# Nanobody swaps against a Thermotogota DUF503 domain-containing protein

Target sequence: MNKPVCCKYEVTLRVDGLFSLKSKRSLVGRLKTVLGTRWKVCVCESHRQDDLKYIGLTIAYLASTRNQAEDILHRLGVALEEESNGIIESSELSTC

Starting nanobody: EVQLVESGGGLVQAGGSLRLSCVASGITGRLKWMAWYRQPPGNERDWVATILFSTKTYADSVKGRFTVSRDNAKNTLYLQMNSLEPEDTATYYCWDRERNIWGQGTLVTVSS

Structure prediction before any mutation:
Amino acid sequence: MNKPVCCKYEVTLRVDGLFSLKSKRSLVGRLKTVLGTRWKVCVCESHRQDDLKYIGLTIAYLASTRNQAEDILHRLGVALEEESNGIIESSELSTC
Amino acid sequence: EVQLVESGGGLVQAGGSLRLSCVASGITGRLKWMAWYRQPPGNERDWVATILFSTKTYADSVKGRFTVSRDNAKNTLYLQMNSLEPEDTATYYCWDRERNIWGQGTLVTVSS
Repeated sequence: MNKPVCCKYEVTLRVDGLFSLKSKRSLVGRLKTVLGTRWKVCVCESHRQDDLKYIGLTIAYLASTRNQAEDILHRLGVALEEESNGIIESSELSTC
Repeated sequence: EVQLVESGGGLVQAGGSLRLSCVASGITGRLKWMAWYRQPPGNERDWVATILFSTKTYADSVKGRFTVSRDNAKNTLYLQMNSLEPEDTATYYCWDRERNIWGQGTLVTVSS
């Protein structure tokens, strides 16, 4: 089916080595800037704000097809892990 | 050499269940972007399910009946198939989309 999709990607990223909420907020800021600039997506911190071991993000984007939505999700996931030196522990894609 | 090997196919009556396995060998790193496809006799391969990180998606024809999962410690992808119908008869393939590697397939036959 070749219909445009509005995508919401909710991700929980586990990151070791954060020792203060200040350093966590700095990393979250860098992630938001890199993703928003490079990938033309909207990013917000949506959960786990007070947890030093996790970063919870919600990312919104448009895709031309469901296959493209998955390709973008893969690229975003790889970028998140590389930029944070963390691991995606959970993720969910919703479409509208 | 990287290989994907499917197993668990067989003959089952309509309404029954099967669990397919896909074991990856020779892989360095994690299995991040995996999919199940099926090829009915005389037809092209059709997408069944994808698991990407922990996001799971399904073809409309299998939603609610099939569940994809992955065990990264064992480098194994699973497809749990419930409430099987004769139309589910096909050879089922696993695909590592990130590495572009296919398994050789496992045959599922659903009798009425």

The site paired a target helix, carrying acidic Glu70, Asp71 and Glu81 around Leu73, His74 and Gly77, with a strand spanning Ile87 to Leu93. The binder's CDR1 and CDR3 loops met the helix, while CDR2 reached both elements.

Numbering is sequential along each chain and follows no antibody scheme, and every swap was in the binder. All structures and outcomes here were computed predictions, with nothing measured at the bench. Each mutant was built on and compared with the incumbent, the best design so far.

## Mutant 1

The swaps were p.Arg30Val, p.Lys32Tyr, p.Leu52Ala and p.Phe53Leu. Arg30 had formed a salt bridge with target Glu81, which Lys32 only grazed. Leu52 had rested against target Glu70, Leu73 and His74, and Phe53 against Leu73, Gly77 and Ile88.

Predicted affinity fell sharply. No reliable binding mode emerged, possibly because a charge pair and nonpolar bulk were removed together.

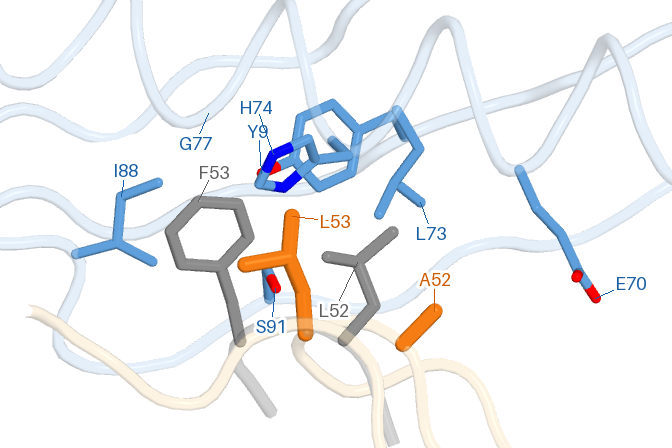
Swaps p.Phe53Leu and p.Leu52Ala near target Leu73, His74 and Ile88, with old side chains gray, new ones orange and target residues blue. Only one of the repeated predictions is pictured each time, with dashes for its possible hydrogen bonds; a bond that most other predictions lack is treated as absent in the text.

## Mutant 2

Alone, p.Phe53Arg replaced the CDR2 ring lying on target Leu73, Gly77 and Ile88.

The mutant scored far below the starting design and could not be placed with confidence. This largely nonpolar patch probably offered little compensation for burying a charge.

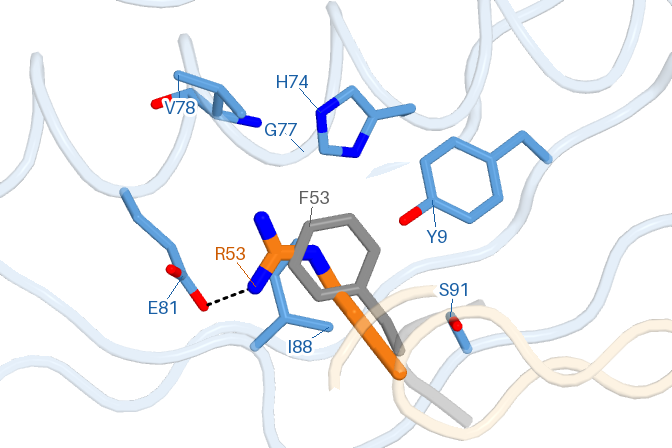
Swap p.Phe53Arg near target Gly77, Glu81 and Ile88.

## Mutant 3

In CDR2, p.Ser54Thr added a methyl group to a residue hydrogen-bonded to target Ser91.

Computed binding went up, making this the incumbent. Thr54 still bonded to Ser91 and now leaned on target Ser90, suggesting useful extra packing. Among other shifts, binder Trp33 and Thr50 replaced Thr57 as hydrogen-bond partners of target Glu70.

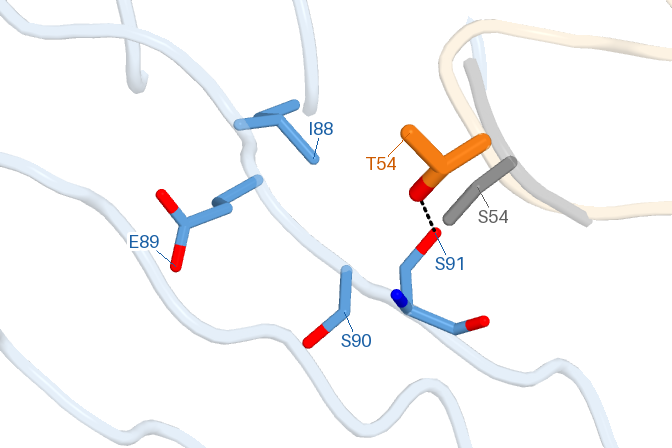
Swap p.Ser54Thr beside target Ser90 and Ser91.

## Mutant 4

In CDR1, p.Lys32Arg replaced a lysine that had no lasting target contact.

The swap was computed to be unfavorable. Arg32 only brushed target Val78 and Glu81. Binder Trp33 and Thr50 lost their bonds to target Glu70, and binder Trp47 left target Arg66, losses that may have outweighed so faint a gain.

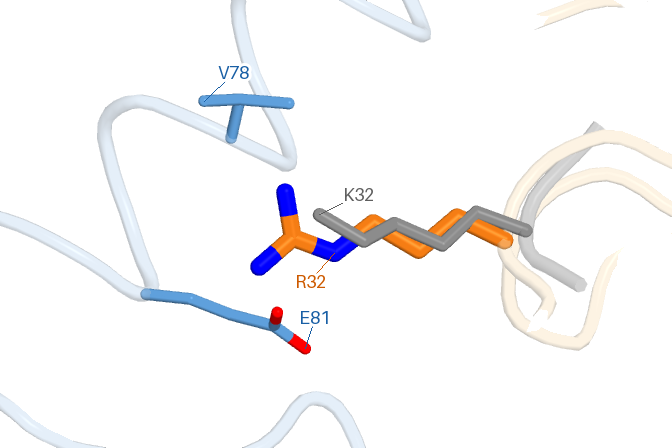
Swap p.Lys32Arg with target Val78 and Glu81.

## Mutant 5

This mutant combined p.Lys32Arg, p.Phe53Tyr, p.Thr55Ile and p.Asn100Lys. Phe53 had touched target His74, Gly77, Val78, Glu81 and Ile88, while Thr55 had bonded to target Ser91 and touched Leu93. Lys32 and Asn100 had lacked stable partners.

Predicted affinity rose, and all four swaps were carried forward. Arg32 met target Val78 and formed a salt bridge with Glu81. Tyr53 lay on the nonpolar patch and hydrogen-bonded to the target backbone at His74 and Val78. Ile55 contacted target Leu73, Ser91 and Glu92, while Lys100 stayed unengaged. Together these gains apparently outweighed the same losses seen in mutant 4, though no single swap could be credited here.

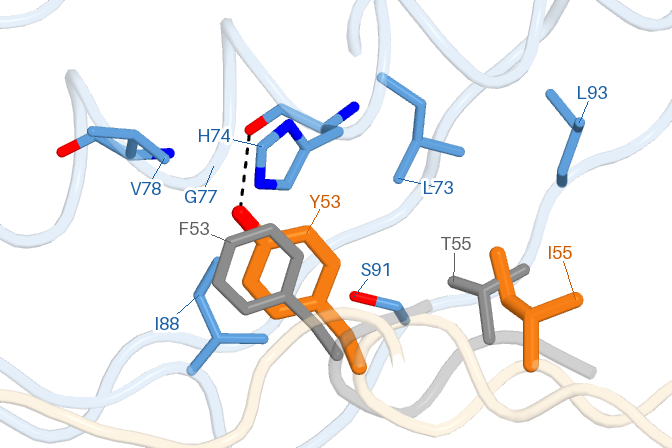
Swaps p.Phe53Tyr and p.Thr55Ile among target Leu73, His74, Val78 and Ser91.

## Mutant 6

Next came p.Leu52Trp, p.Tyr53His, p.Ile55Asn and p.Arg97Lys. The three CDR2 residues had all touched target Leu73, and Arg97 in CDR3 had paired with target Asp71.

Computed binding went down steeply, with no dependable pose. Crowding at position 52 and added polarity around Leu73 were both plausible causes.

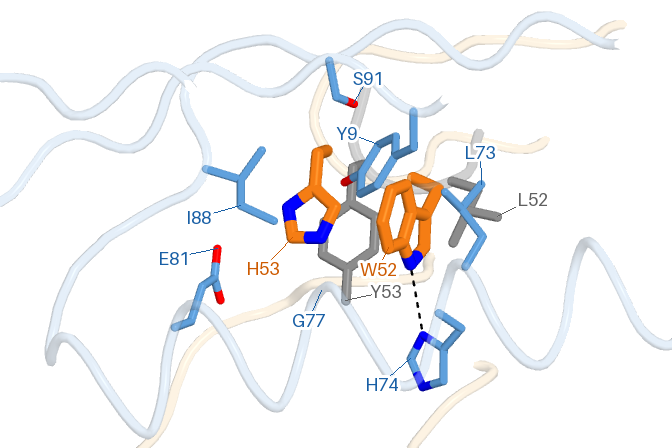
Swaps p.Tyr53His and p.Leu52Trp near target Leu73, His74 and Gly77.

## Mutant 7

The reversion p.Arg32Lys replaced the arginine contacting target Val78 and Glu81.

It was predicted to impair binding. Lys32 kept the salt bridge but lost Val78, and binder Glu98 lost its hydrogen bond to target His74. Arginine's broader tip seemed useful here, although mutant 4 suggested that its value depended on the surrounding residues.

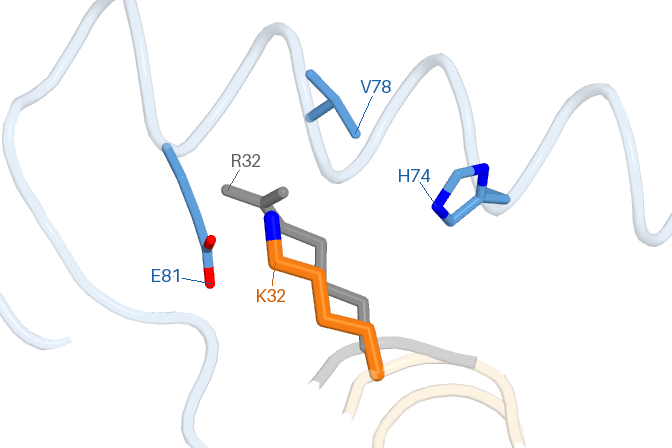
Swap p.Arg32Lys with target His74, Val78 and Glu81.

## Mutant 8

The swaps were p.Arg30Tyr, p.Leu52Val, p.Tyr53Leu and p.Ile55Leu. Arg30 had paired with target Glu81 and touched Ile87, while the other three had clustered around target Leu73.

The mutant scored far below the incumbent, and its placement was uncertain. Keeping CDR2 hydrophobic was not enough, perhaps because side-chain shape or the missing charge also mattered.

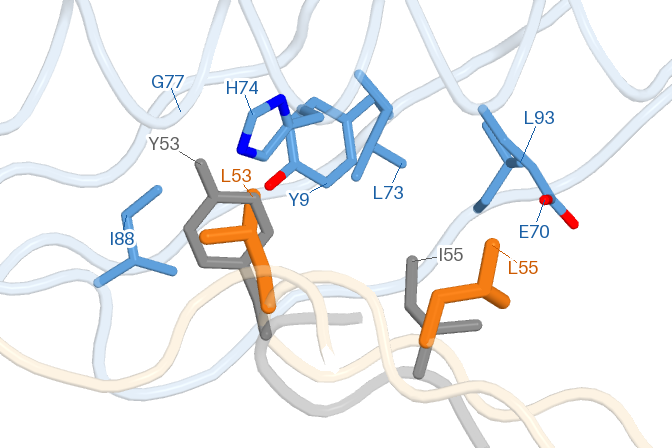
Swaps p.Tyr53Leu and p.Ile55Leu near target Leu73, Ile88 and Leu93.

## Mutant 9

Here p.Arg30Gly and p.Arg32Asp replaced both partners of target Glu81, while p.Tyr53Arg and p.Ile55Arg replaced two residues spanning the target's helix and strand.

Predicted affinity fell heavily, and no trustworthy complex resulted. Asp32 may have repelled Glu81, and the new arginines probably suited the nonpolar patch poorly.

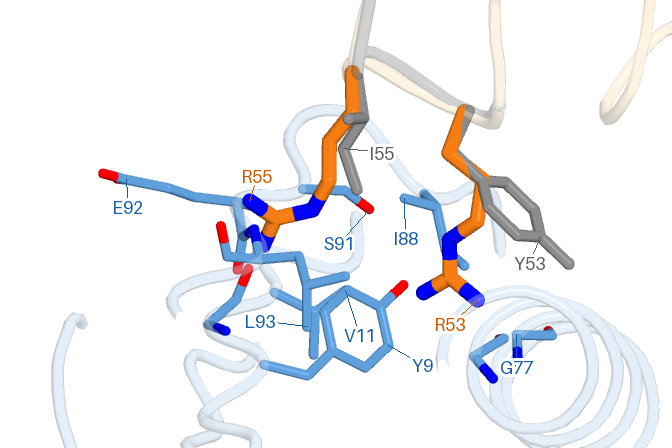
Swaps p.Tyr53Arg and p.Ile55Arg, laid onto the incumbent's pose, near target Leu73, Ile88 and Glu92.

## Mutant 10

The single swap p.Tyr53Ile removed the ring that had touched target Leu73, His74, Gly77 and Ile88, along with its hydrogen-bonding hydroxyl.

Computed binding was essentially unchanged, and the incumbent kept Tyr53. Ile53 still touched Leu73, Gly77 and Ile88. Binder Thr54 gained contact with target Ile88 and a bond to Ser91, though binder Ile55 left Ser91. Retained nonpolar packing and these adjustments may have offset the lost backbone bonds.

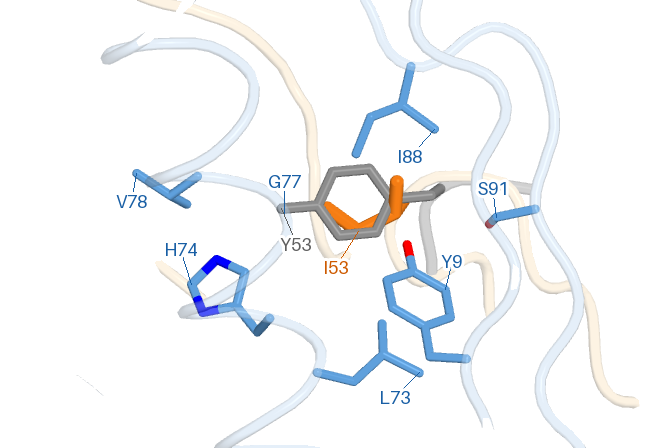
Swap p.Tyr53Ile among target Leu73, Gly77 and Ile88.

## Mutant 11

Three reversions, p.Tyr53Phe, p.Thr54Ser and p.Ile55Thr, accompanied p.Glu98Gln. Tyr53 had bonded to the target helix backbone, Thr54 and Ile55 had lined the strand, and Glu98 had engaged target His74.

The combination was computed to be strongly unfavorable. Ser54 and Gln98 preserved their predecessors' contacts, but Phe53 lacked the backbone bonds, Thr55 traded packing for bonds to target Ser91, and binder Leu52 left target Glu70. Looser CDR2 packing was a possible cause, although the charge change at position 98 could not be excluded.

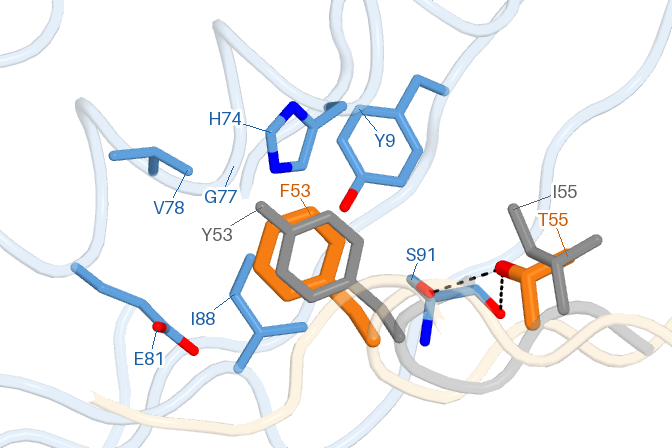
Swaps p.Tyr53Phe and p.Ile55Thr near target His74, Val78 and Ser91.

## Mutant 12

With p.Tyr53His, a smaller ring replaced the tyrosine lying between the target helix and Ile88.

Predicted affinity fell. His53 bonded to the target backbone at Leu73 and His74 but no longer packed against Leu73, and binder Ile55 lost target Ser91 and Glu92. Read alongside mutant 10, this suggested that nonpolar coverage mattered more here than hydrogen bonding.

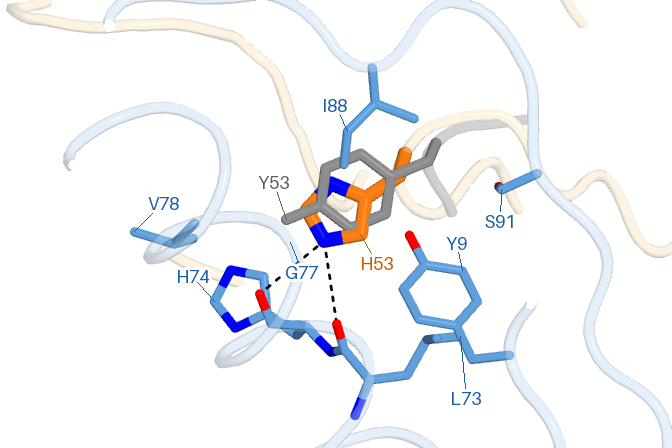
Swap p.Tyr53His beside target Leu73, His74 and Ile88.

## Mutant 13

The swaps p.Leu52Met, p.Tyr53Trp, p.Thr54Val and p.Ile55Leu changed the CDR2 stretch that had covered target Leu73 and bonded to the Ser91 backbone.

They were predicted to impair binding severely. All four new residues made contact, but Trp53 reached target Glu81 instead of Leu73, and Val54 lacked the Ser91 bond. Binder Arg32 lost target Val78 and Glu81, possibly displaced by the larger ring.

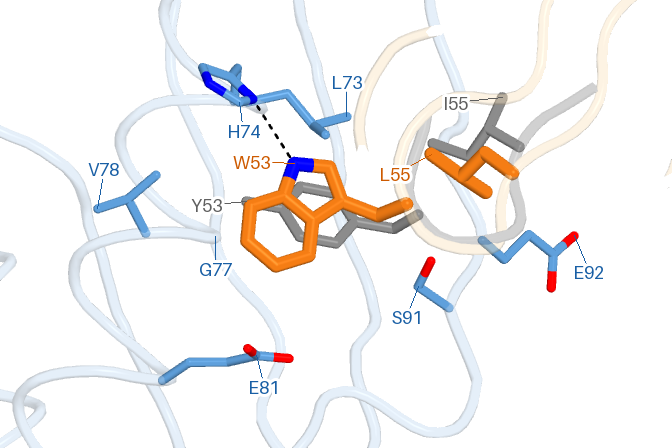
Swaps p.Tyr53Trp and p.Ile55Leu near target Leu73, Val78 and Glu81.

## Mutant 14

This mutant carried p.Arg30Lys, p.Arg32Glu, p.Tyr53Lys and p.Ile55Leu. Both arginines had paired with target Glu81, and Tyr53 and Ile55 had shared target Leu73.

It scored far below the incumbent, with its binding mode unresolved. As in mutant 9, an acid near Glu81 and a charge on the nonpolar patch were likely liabilities.

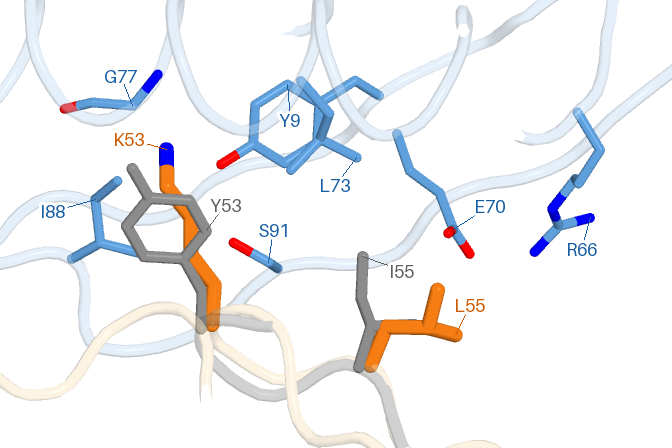
Swaps p.Tyr53Lys and p.Ile55Leu, laid onto the incumbent's pose, near target Leu73, Gly77 and Ile88.

## Mutant 15

In CDR2, p.Thr50His replaced a threonine that had no persistent target contact in the incumbent.

The swap was predicted to improve binding and was kept. His50 hydrogen-bonded to target Glu70, and binder Arg32 gained contact with target His74. The longer side chain probably reached an acid that threonine had engaged only in some designs.

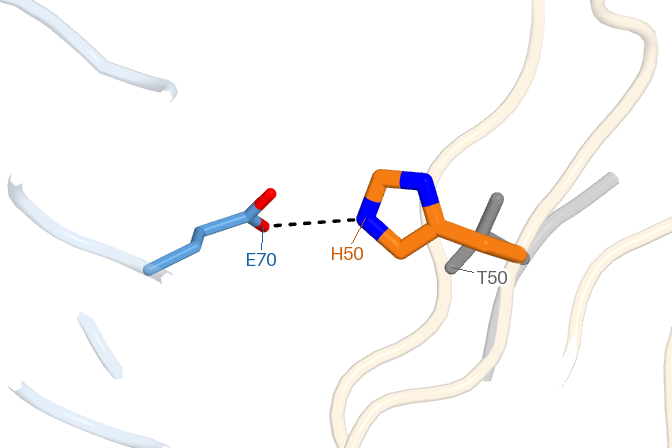
Swap p.Thr50His with target Glu70.

## Mutant 16

On its own, p.Leu52Trp enlarged the residue seated against target Glu70, Leu73 and His74.

Computed binding went down drastically. Without a credible pose, contacts could not explain the drop, but the indole ring was probably too bulky for the space against the helix.

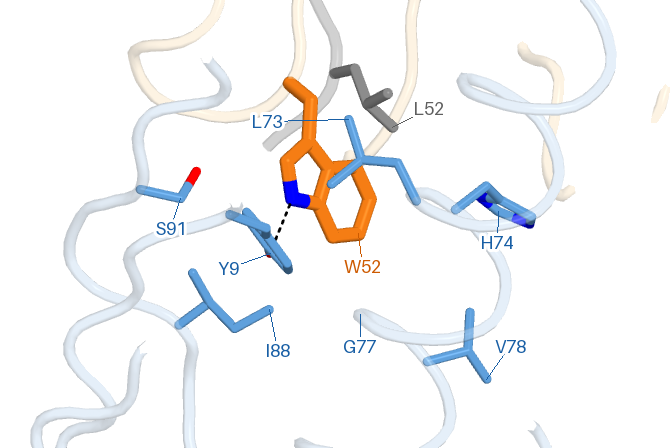
Swap p.Leu52Trp near target Leu73, His74 and Gly77.

## The final design and what the target favored

Mutant 15 was the best design: EVQLVESGGGLVQAGGSLRLSCVASGITGRLRWMAWYRQPPGNERDWVAHILYTIKTYADSVKGRFTVSRDNAKNTLYLQMNSLEPEDTATYYCWDRERKIWGQGTLVTVSS

It carried p.Lys32Arg, p.Thr50His, p.Phe53Tyr, p.Ser54Thr, p.Thr55Ile and p.Asn100Lys. It scored far above the start, and its interface was predicted with confidence.

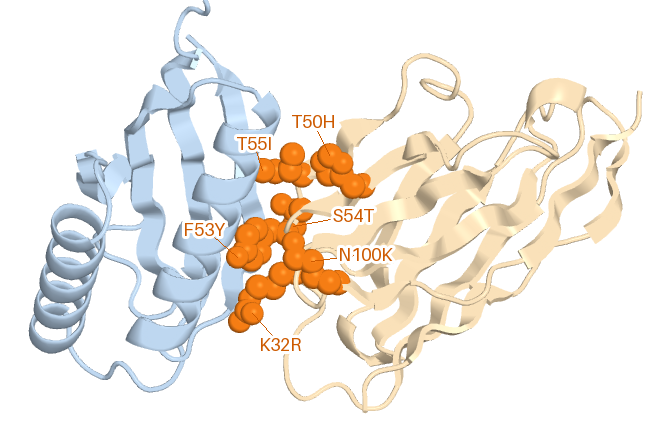
The final complex, with the target pale blue, the binder pale orange and side chains that differ from the start as orange spheres.

The predictions favored a closely fitted, mostly nonpolar CDR2 center: leucine at 52, tyrosine or isoleucine at 53, and isoleucine at 55, though that last choice was never tested alone. Beside them, binder Thr54 supplied both packing and a hydrogen bond to the target strand.

Around this center, the predictions favored partners for the target's acids: binder His50 for Glu70, and Arg30 and Arg32 for Glu81, with the benefit of Arg32 depending on context. Binder Arg97 paired with target Asp71, and binder Trp33 and Glu98 flanked target His74, but their individual contributions, like that of Arg30, were not isolated.

The clearest things to avoid were tryptophan at 52 and arginine or, less severely, histidine at 53. Acids at 32 also looked unfavorable in the predictions, although they appeared only alongside other swaps.